# Shaping a nanobody interface on S-adenosylmethionine decarboxylase

The target was a bacterial S-adenosylmethionine decarboxylase proenzyme, or possibly one domain of it: MQTFGRHLLMEYQGCDREILDNPEQLEQLMRSAAEAAQATVVAAVFHSFTPCGTSGVLVLQESHLSIHTWPEVGYAAMDFYTCGECDPFAGHLVMCEGLRPEIHEIMDVDRGNIDRPHSLDITDHRIEGRRPRPFAAGGQR

The starting binder was a nanobody of 112 residues: EVQLVESGGGLVQAGGSLRLSCVASGITIDGDLMAWYRQPPGNERDWVATIGEEIIHYADSVKGRFTVSRDNAKNTLYLQMNSLEPEDTATYYCWDLFAGIWGQGTLVTVSS

Modelled complex:
Amino acid sequence: MQTFGRHLLMEYQGCDREILDNPEQLEQLMRSAAEAAQATVVAAVFHSFTPCGTSGVLVLQESHLSIHTWPEVGYAAMDFYTCGECDPFAGHLVMCEGLRPEIHEIMDVDRGNIDRPHSLDITDHRIEGRRPRPFAAGGQR
Amino acid sequence: EVQLVESGGGLVQAGGSLRLSCVASGITIDGDLMAWYRQPPGNERDWVATIGEEIIHYADSVKGRFTVSRDNAKNTLYLQMNSLEPEDTATYYCWDLFAGIWGQGTLVTVSS
């Protein structure tokens, strides 16, 4: 292994707006994402803004998972930095199922290439559209 | 009203099996991100398993012994628990992300 960490940047657009403004649901979702990635949550800090939006961080044994949301436009920005045997892409898939974005974009970066001229190495950068998903009938809002 | 109701708990000998059910009403669970958690006596709630539309993940302590599944026609989430150990003794809860709710729990006691 030539790297000390893997950093996944995630952009989620067209998300379910109610979850983006709900720090308790976001924390549970992000804990599920960390668990899927084989990461261990050490601590969690979440802050709600006025009039809306949430910023949160899970401190992991393996680094961190963070989020900042803009519910008013259905947007969430996340980053998932891990080391060791973790798979942050598995966490991204959980976030996709939880946030149900219309579009998601990821950039996967290997970090800590200290024996090379550049310690960062972008290994994947892609954008994908949403799959169709019917909204639930009225009583679930 | 929206509810999750767990059932299937009980007393079982070590090495035995149980199947837990979580029946949802007031919502349709098809494709929802759902999970099982458990709270051992005197301890905090621990994650057991997560199921989504295309994902399934398990805690290391239950891998190979527990299987999460769902039956969308019955609007029910299941947890099949095999090779039970006394350390599996806990109240088991189901959780649904989109509804933002927990069930009331079902007690599993595994005797040695």
């Amino acid at each position: 292994m030539q790297t000390f960490g893997r950093h996944l940047l995630m952009e989620y657009q067209g998300c379910d707006r109610e979850i983006l403004d709900n720090p308790e649901q976001l924390e549970q979702l992000m804990r599920s994402a960390a668990e899927a990635a084989q990461a261990t949550v050490v601590a969690a800090v979440f802050h709600s803004f006025t009039p809306c939006g949430t910023s949160g961080v899970l401190v992991l044994q393996e680094s961190h998972l963070s989020i900042h949301t803009w519910p008013e436009v259905g947007y969430a920005a996340m980053d998932f930095y891990t080391c060791g045997e973790c798979d942050p892409f598995a966490g991204h898939l959980v976030m996709c199922e939880g946030l149900r974005p219309e579009i998601h974009e990821i950039m996967d970066v290997d970090r800590g290439n200290i024996d090379r001229p550049h310690s960062l190495d972008i290994t994947d950068h892609r954008i994908e559209g949403r799959r169709p998903r019917p909204f639930a009938a009225g009583g679930q809002r | 009203e929206v509810q999750l109701v767990e059932s299937g708990g009980g007393l079982v000998q070590a090495g035995g099996s149980l199947r837990l059910s979580c029946v949802a009403s007031g919502i349709t669970i098809d494709g929802d991100l759902m999970a099982w958690y458990r709270q051992p006596p005197g301890n905090e709630r621990d994650w057991v398993a997560t199921i989504g539309e295309e994902i399934i993940h398990y805690a290391d302590s239950v891998k190979g012994r527990f299987t999460v599944s769902r039956d969308n026609a019955k609007n029910t989430l299941y947890l099949q628990m095999n090779s039970l150990e006394p350390e599996d003794t806990a109240t088991y809860y189901c959780w649904d992300l989109f509804a933002g709710i927990w069930g009331q729990g079902t007690l599993v006691t595994v005797s040695s």

The site was largely helical. One stretch of the target ran from Gln25 to Ala36, and another carried Val94, Glu97 and Gly98, followed by Arg100 in a loop. The binder's CDR3 reached both stretches, CDR2 lay mainly against Val94 and Glu97, and framework residues met Gln28 and Glu35. Numbering is sequential along each chain, with no antibody scheme applied.

Nothing was measured in the laboratory: all structures and binding effects were computed. Each step made a substitution in the current lead, initially the starting binder, and was judged against that lead.

## CDR1 and CDR2 around the target's Glu97

Step 1 was G52D, and the variant's predicted affinity fell sharply. Gly52 in CDR2 had only grazed the target's Glu97, and with aspartate there, no reliable complex could be modelled. A side chain may have crowded a tight space, or the loop may have needed glycine's flexibility. A negative charge beside Glu97 could have added to the cost.

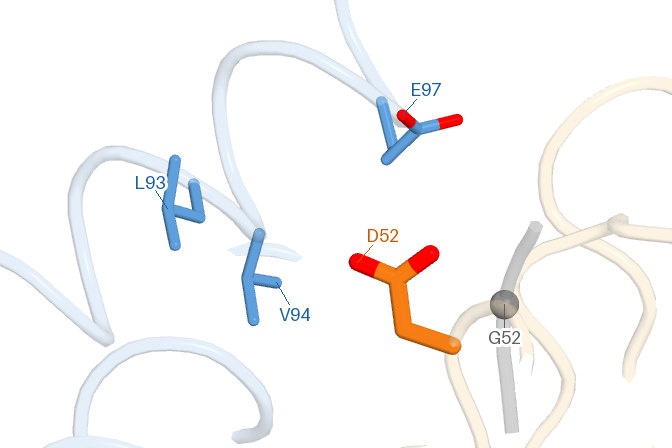
G52D near the target's Leu93, Val94 and Glu97, with the old side chain in gray, the new one in orange and target residues in blue. Throughout, dashed lines are the polar contacts of just the one model drawn; only those that persist from model to model count as bonds in the text.

Step 2, L33I, was worth a look because it impaired predicted binding. Leu33 in CDR1 had lightly touched the target's Leu29, Val94, Glu97 and Gly98. Isoleucine packed against Glu97 alone, while the backbone of binder Gly31 gained a hydrogen bond to the target's Arg100. Isoleucine branches closer to the backbone, so it perhaps filled the space less well than leucine.

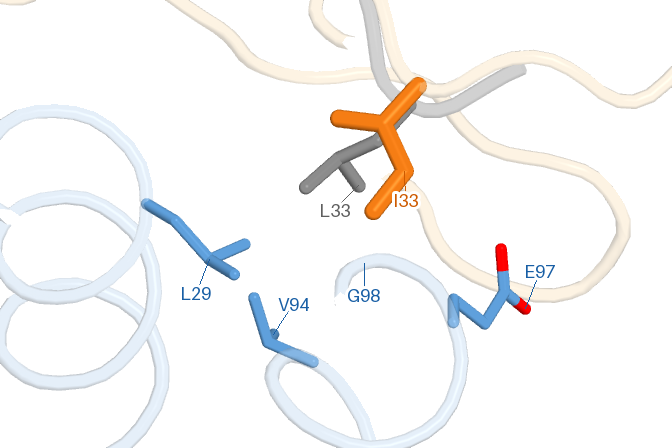
L33I with the target's Leu29, Val94, Glu97 and Gly98.

Step 3, E54R, probably improved binding, according to the prediction. Glu54 in CDR2 had formed a backbone hydrogen bond to the target's Glu97, but had also held a negative charge close to it. Arginine kept the bond and removed that repulsion, although binder Glu53 now sat near Glu97 instead. No new salt bridge appeared, so the gain likely came from a better overall charge balance. This variant became the current lead.

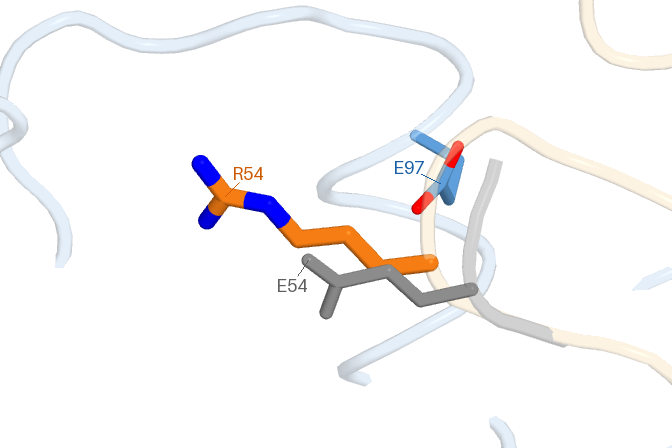
E54R beside the target's Glu97.

## CDR3 and CDR2 at the helical surface

In step 4, the L97N variant's computed affinity decreased greatly. The binder's Leu97, in CDR3, had packed against the target's Ile19, Leu29 and Gly98. Asparagine kept the backbone hydrogen bond to Gln25 and bonded to the backbone of Gly98, but gave up that packing. Elsewhere, binder Tyr37 switched its hydrogen bond from Glu35 to Ser32, Ile55 met Leu93, and Trp102 met Gln28. These additions apparently could not replace leucine on a hydrophobic patch.

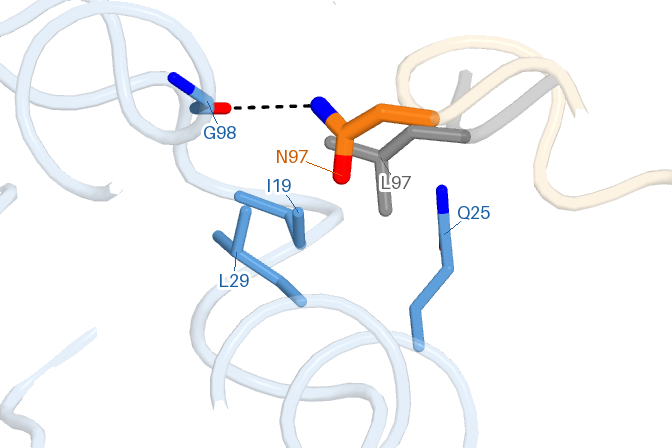
L97N among the target's Ile19, Gln25, Leu29 and Gly98.

Step 5, G52F, deserved a look because it severely impaired predicted binding. Glycine's faint contact with the target's Glu97 gave way to a model with no dependable binding arrangement. Phenylalanine is uncharged, so charge alone could not explain both results at this position. Lack of room, or a backbone shape that needed glycine, fitted both.

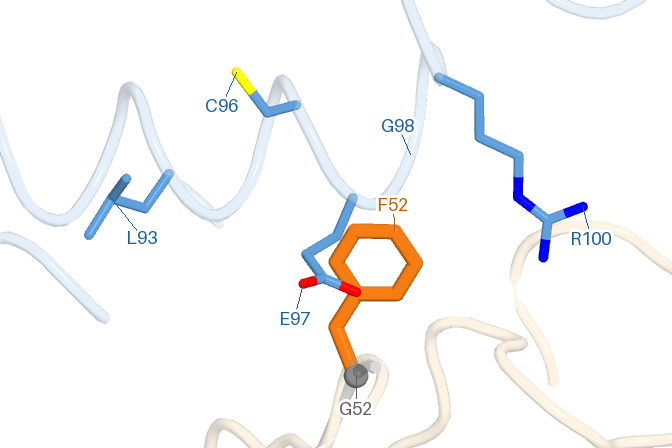
G52F laid onto the earlier design's pose, near the target's Leu93, Glu97 and Arg100.

## CDR1 facing Arg100 and the neighbouring helix

Step 6, D32H, probably made no difference to binding, as computed. Asp32 had formed a salt bridge with the target's Arg100, whereas histidine made no lasting contact. The unfavorable approach of binder Glu53 to the target's Glu97 also vanished, which may have offset the loss. The salt bridge thus seemed replaceable, but without a gain the lead kept Asp32.

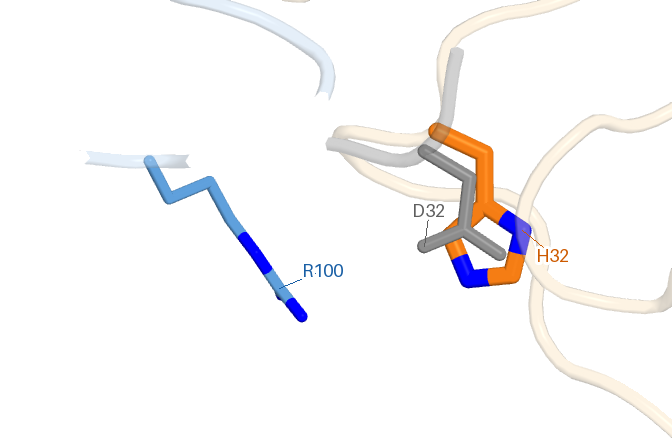
D32H beside the target's Arg100.

In step 7, the L33A variant's predicted affinity dropped steeply. Alanine is too short to reach as leucine had toward the target's Leu29, Val94, Glu97 and Gly98, and no trustworthy complex emerged. Leucine's light contacts may have mattered collectively, or its bulk may have supported the neighbouring binder loops.

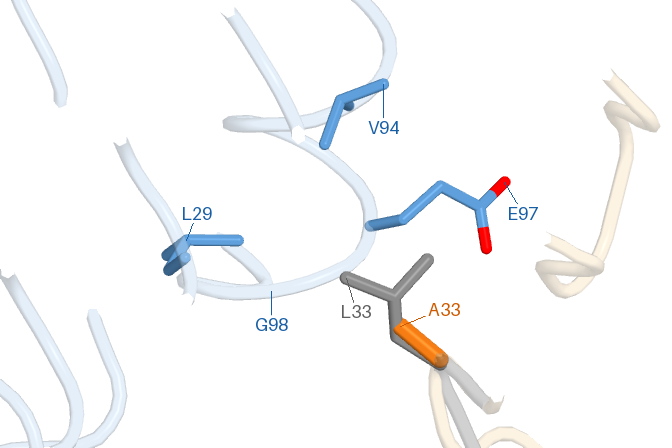
L33A laid onto the earlier design's pose, with the target's Leu29, Val94, Glu97 and Gly98.

Step 8, D32V, merited attention because it greatly weakened modelled binding. Valine traded the salt bridge for a glancing contact with the target's Arg100, and binder Leu97 lost its backbone hydrogen bond to Gln25. Since histidine had been tolerated, the missing bridge was unlikely to be the whole explanation. A branched, nonpolar side chain may have suited this polar spot poorly and shifted the binder.

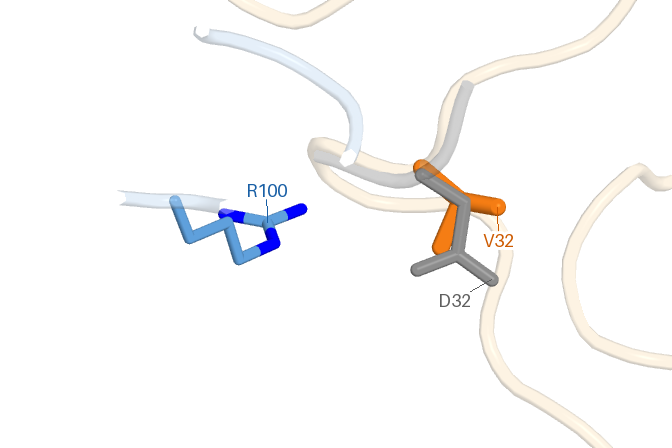
D32V beside the target's Arg100.

## CDR3 along Gln25, Gln28 and Leu29

Step 9, W95F, probably impaired binding by a wide margin, the calculation indicated. The binder's Trp95 had packed against the target's Gln28, and with phenylalanine the binder found no convincing placement. Both residues are aromatic, but the smaller ring may have covered the glutamine less well or left a gap within the binder.

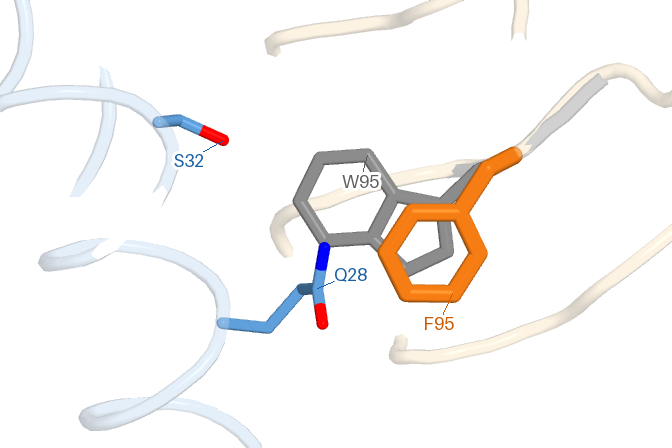
W95F laid onto the earlier design's pose, near the target's Gln28 and Ser32.

In step 10, the L97S variant's expected affinity was much lower. Where leucine had rested on the target's Ile19, Leu29 and Gly98, serine yielded no reliable complex. Like asparagine, it is polar and offers little hydrophobic surface, which strengthened the inference that this patch needed a nonpolar partner.

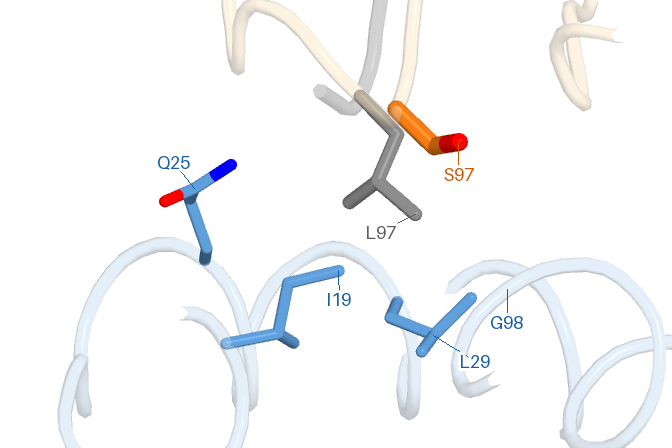
L97S among the target's Ile19, Gln25, Leu29 and Gly98.

## Side-chain shape in CDR1

Step 11 revisited L33I, now alongside Arg54, and was worth noting because predicted binding suffered heavily. Leucine's light contacts with the target's Leu29, Val94, Glu97 and Gly98 were replaced by no dependable arrangement at all. The contacts did not explain why the penalty exceeded that of step 2, but both backgrounds favored leucine.

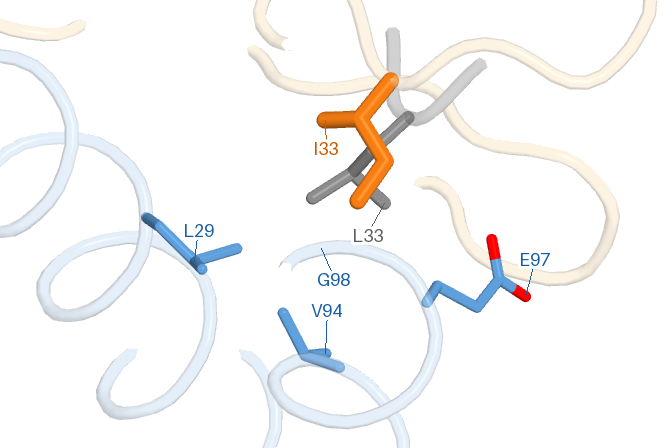
L33I in the Arg54 design, with the target's Leu29, Val94, Glu97 and Gly98.

Step 12, D32W, probably did great harm to binding, by the prediction. The aspartate that had paired with the target's Arg100 became a large, mostly nonpolar ring system, and the complex could no longer be modelled with confidence. As with valine, hydrophobic character seemed unwelcome here, and bulk may have added to the problem.

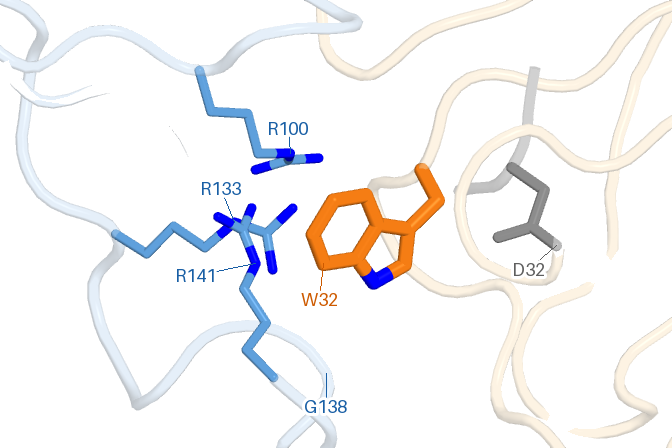
D32W with the target's Arg100, Arg133, Gly138 and Arg141.

## CDR3 at the helix end near Gly98

In step 13, the F98H variant's predicted affinity increased. The binder's Phe98 had packed on the target's Gly98 and Arg100, with a backbone hydrogen bond to Gln25. Histidine kept the Gln25 bond and the Arg100 packing, and added hydrogen bonds to Arg100 and to the backbone of Glu97 and Gly98. The end of a helix exposes backbone groups that lack partners, and a polar ring could plausibly satisfy them where phenylalanine could not. F98H joined E54R in the current lead.

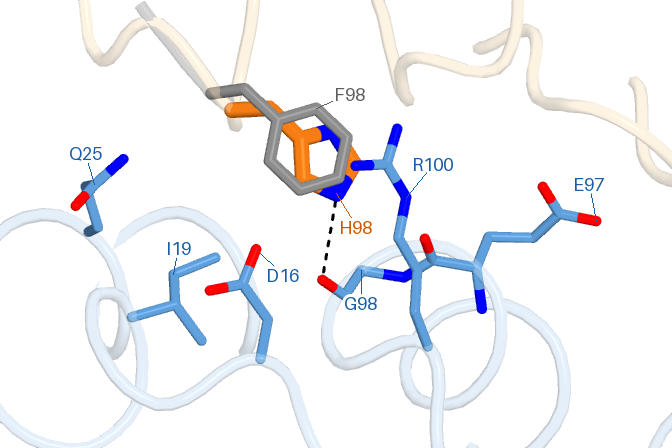
F98H with the target's Gln25, Glu97, Gly98 and Arg100.

Step 14 repeated L97N, this time next to His98, and deserved a look because it reduced computed binding. Asparagine again kept the Gln25 bond and reached the backbone of the target's Gly98, at the expense of packing on Ile19, Leu29 and Gly98. Binder His98 lost its own bond to Gly98, suggesting competition for that partner. Binder Tyr37 exchanged Glu35 for Gln28 and Ser32, and Leu33 packed on Glu97. The penalty was milder than in step 4, but leucine stayed.

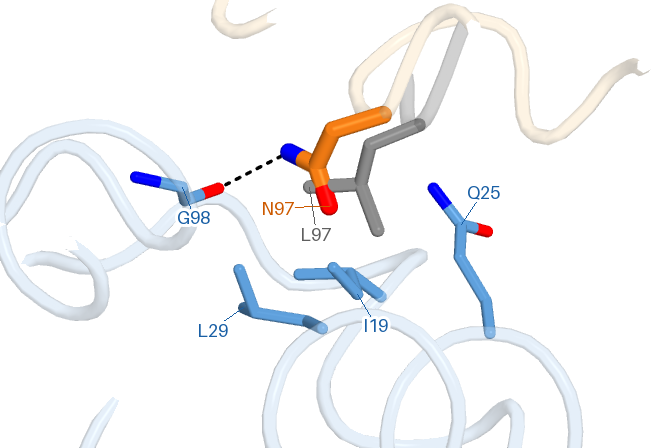
L97N in the His98 design, with the target's Ile19, Gln25, Leu29 and Gly98.

## The flanks of the site, at Ala36 and Arg100

Step 15, H57Y, probably strengthened binding, according to the model. His57 in CDR2 had packed only on the target's Ala36. Tyrosine kept that contact and extended to Ala90 and Val94. Its larger ring likely covered more of this nonpolar surface, bridging the two helical stretches. H57Y was carried into the current lead.

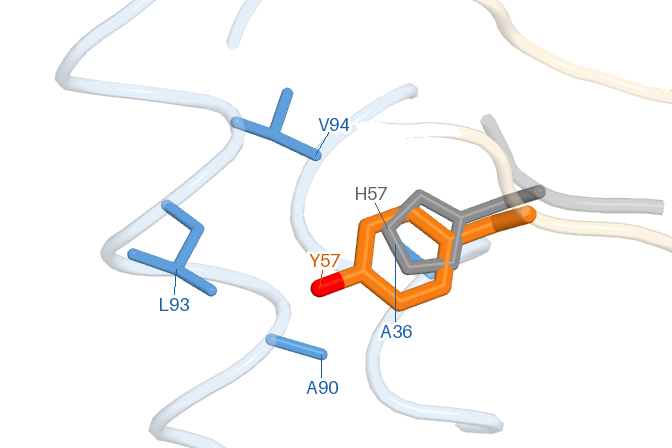
H57Y against the target's Ala36, Ala90, Leu93 and Val94.

In step 16, the D32Y variant's predicted affinity decreased. Tyrosine merely brushed the target's Arg100, where aspartate had formed a salt bridge. Binder His98 also lost its packing on Arg100 and its bonds to the backbone of Glu97 and Gly98. The bulky ring seemed to disturb the arrangement around Arg100, so Asp32 was retained.

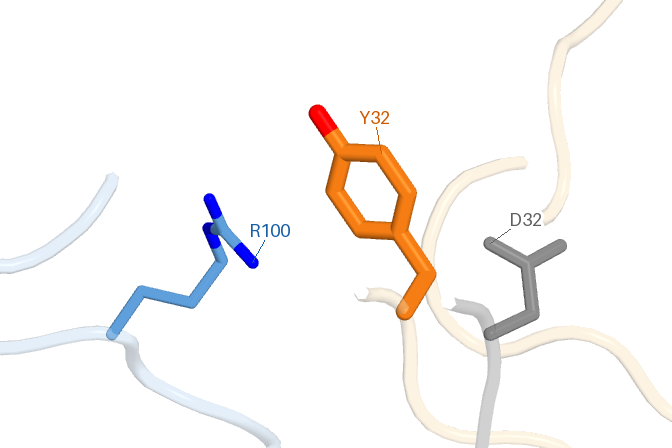
D32Y beside the target's Arg100.

## The whole interface

The best design was the lead from step 15, carrying E54R+H57Y+F98H. It had a confidently modelled interface and was predicted to bind far better than the starting binder.

Its sequence was: EVQLVESGGGLVQAGGSLRLSCVASGITIDGDLMAWYRQPPGNERDWVATIGERIIYYADSVKGRFTVSRDNAKNTLYLQMNSLEPEDTATYYCWDLHAGIWGQGTLVTVSS

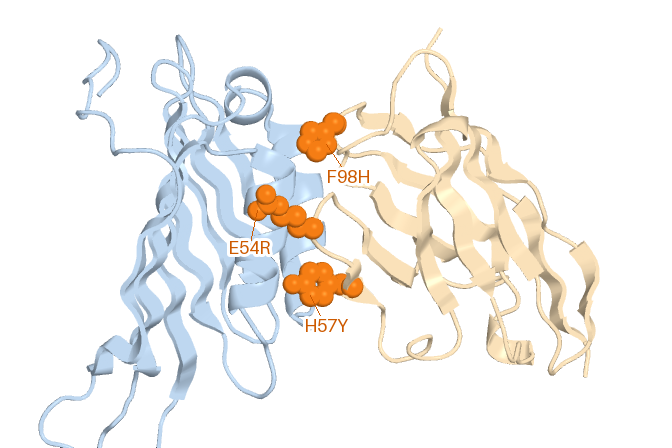
The final complex, with the target in pale blue, the binder in pale orange and the side chains that differ from the start as orange spheres.

The predictions favored nonpolar side chains against the target's helical faces: binder Leu97 on Leu29, Trp95 on Gln28, and Tyr57 across Ala36, Ala90 and Val94. Binder Ile55, Tyr37, Trp47 and Asp60 also made contacts, though these positions were never varied.

Around the helix end, the predictions favored polar partners. Binder His98 bonded to the backbone of the target's Glu97 and Gly98, and Asp32 paired with Arg100, although histidine served about as well at 32. Near the target's Glu97, arginine was preferred to glutamate at binder position 54.

Binder Gly52 and Leu33 looked minor in their contacts, yet tolerated none of the replacements tried. The predictions argued against adding a side chain at 52, shortening or reshaping Leu33, shrinking Trp95, making position 97 polar, or placing a hydrophobic or bulky aromatic residue at 32.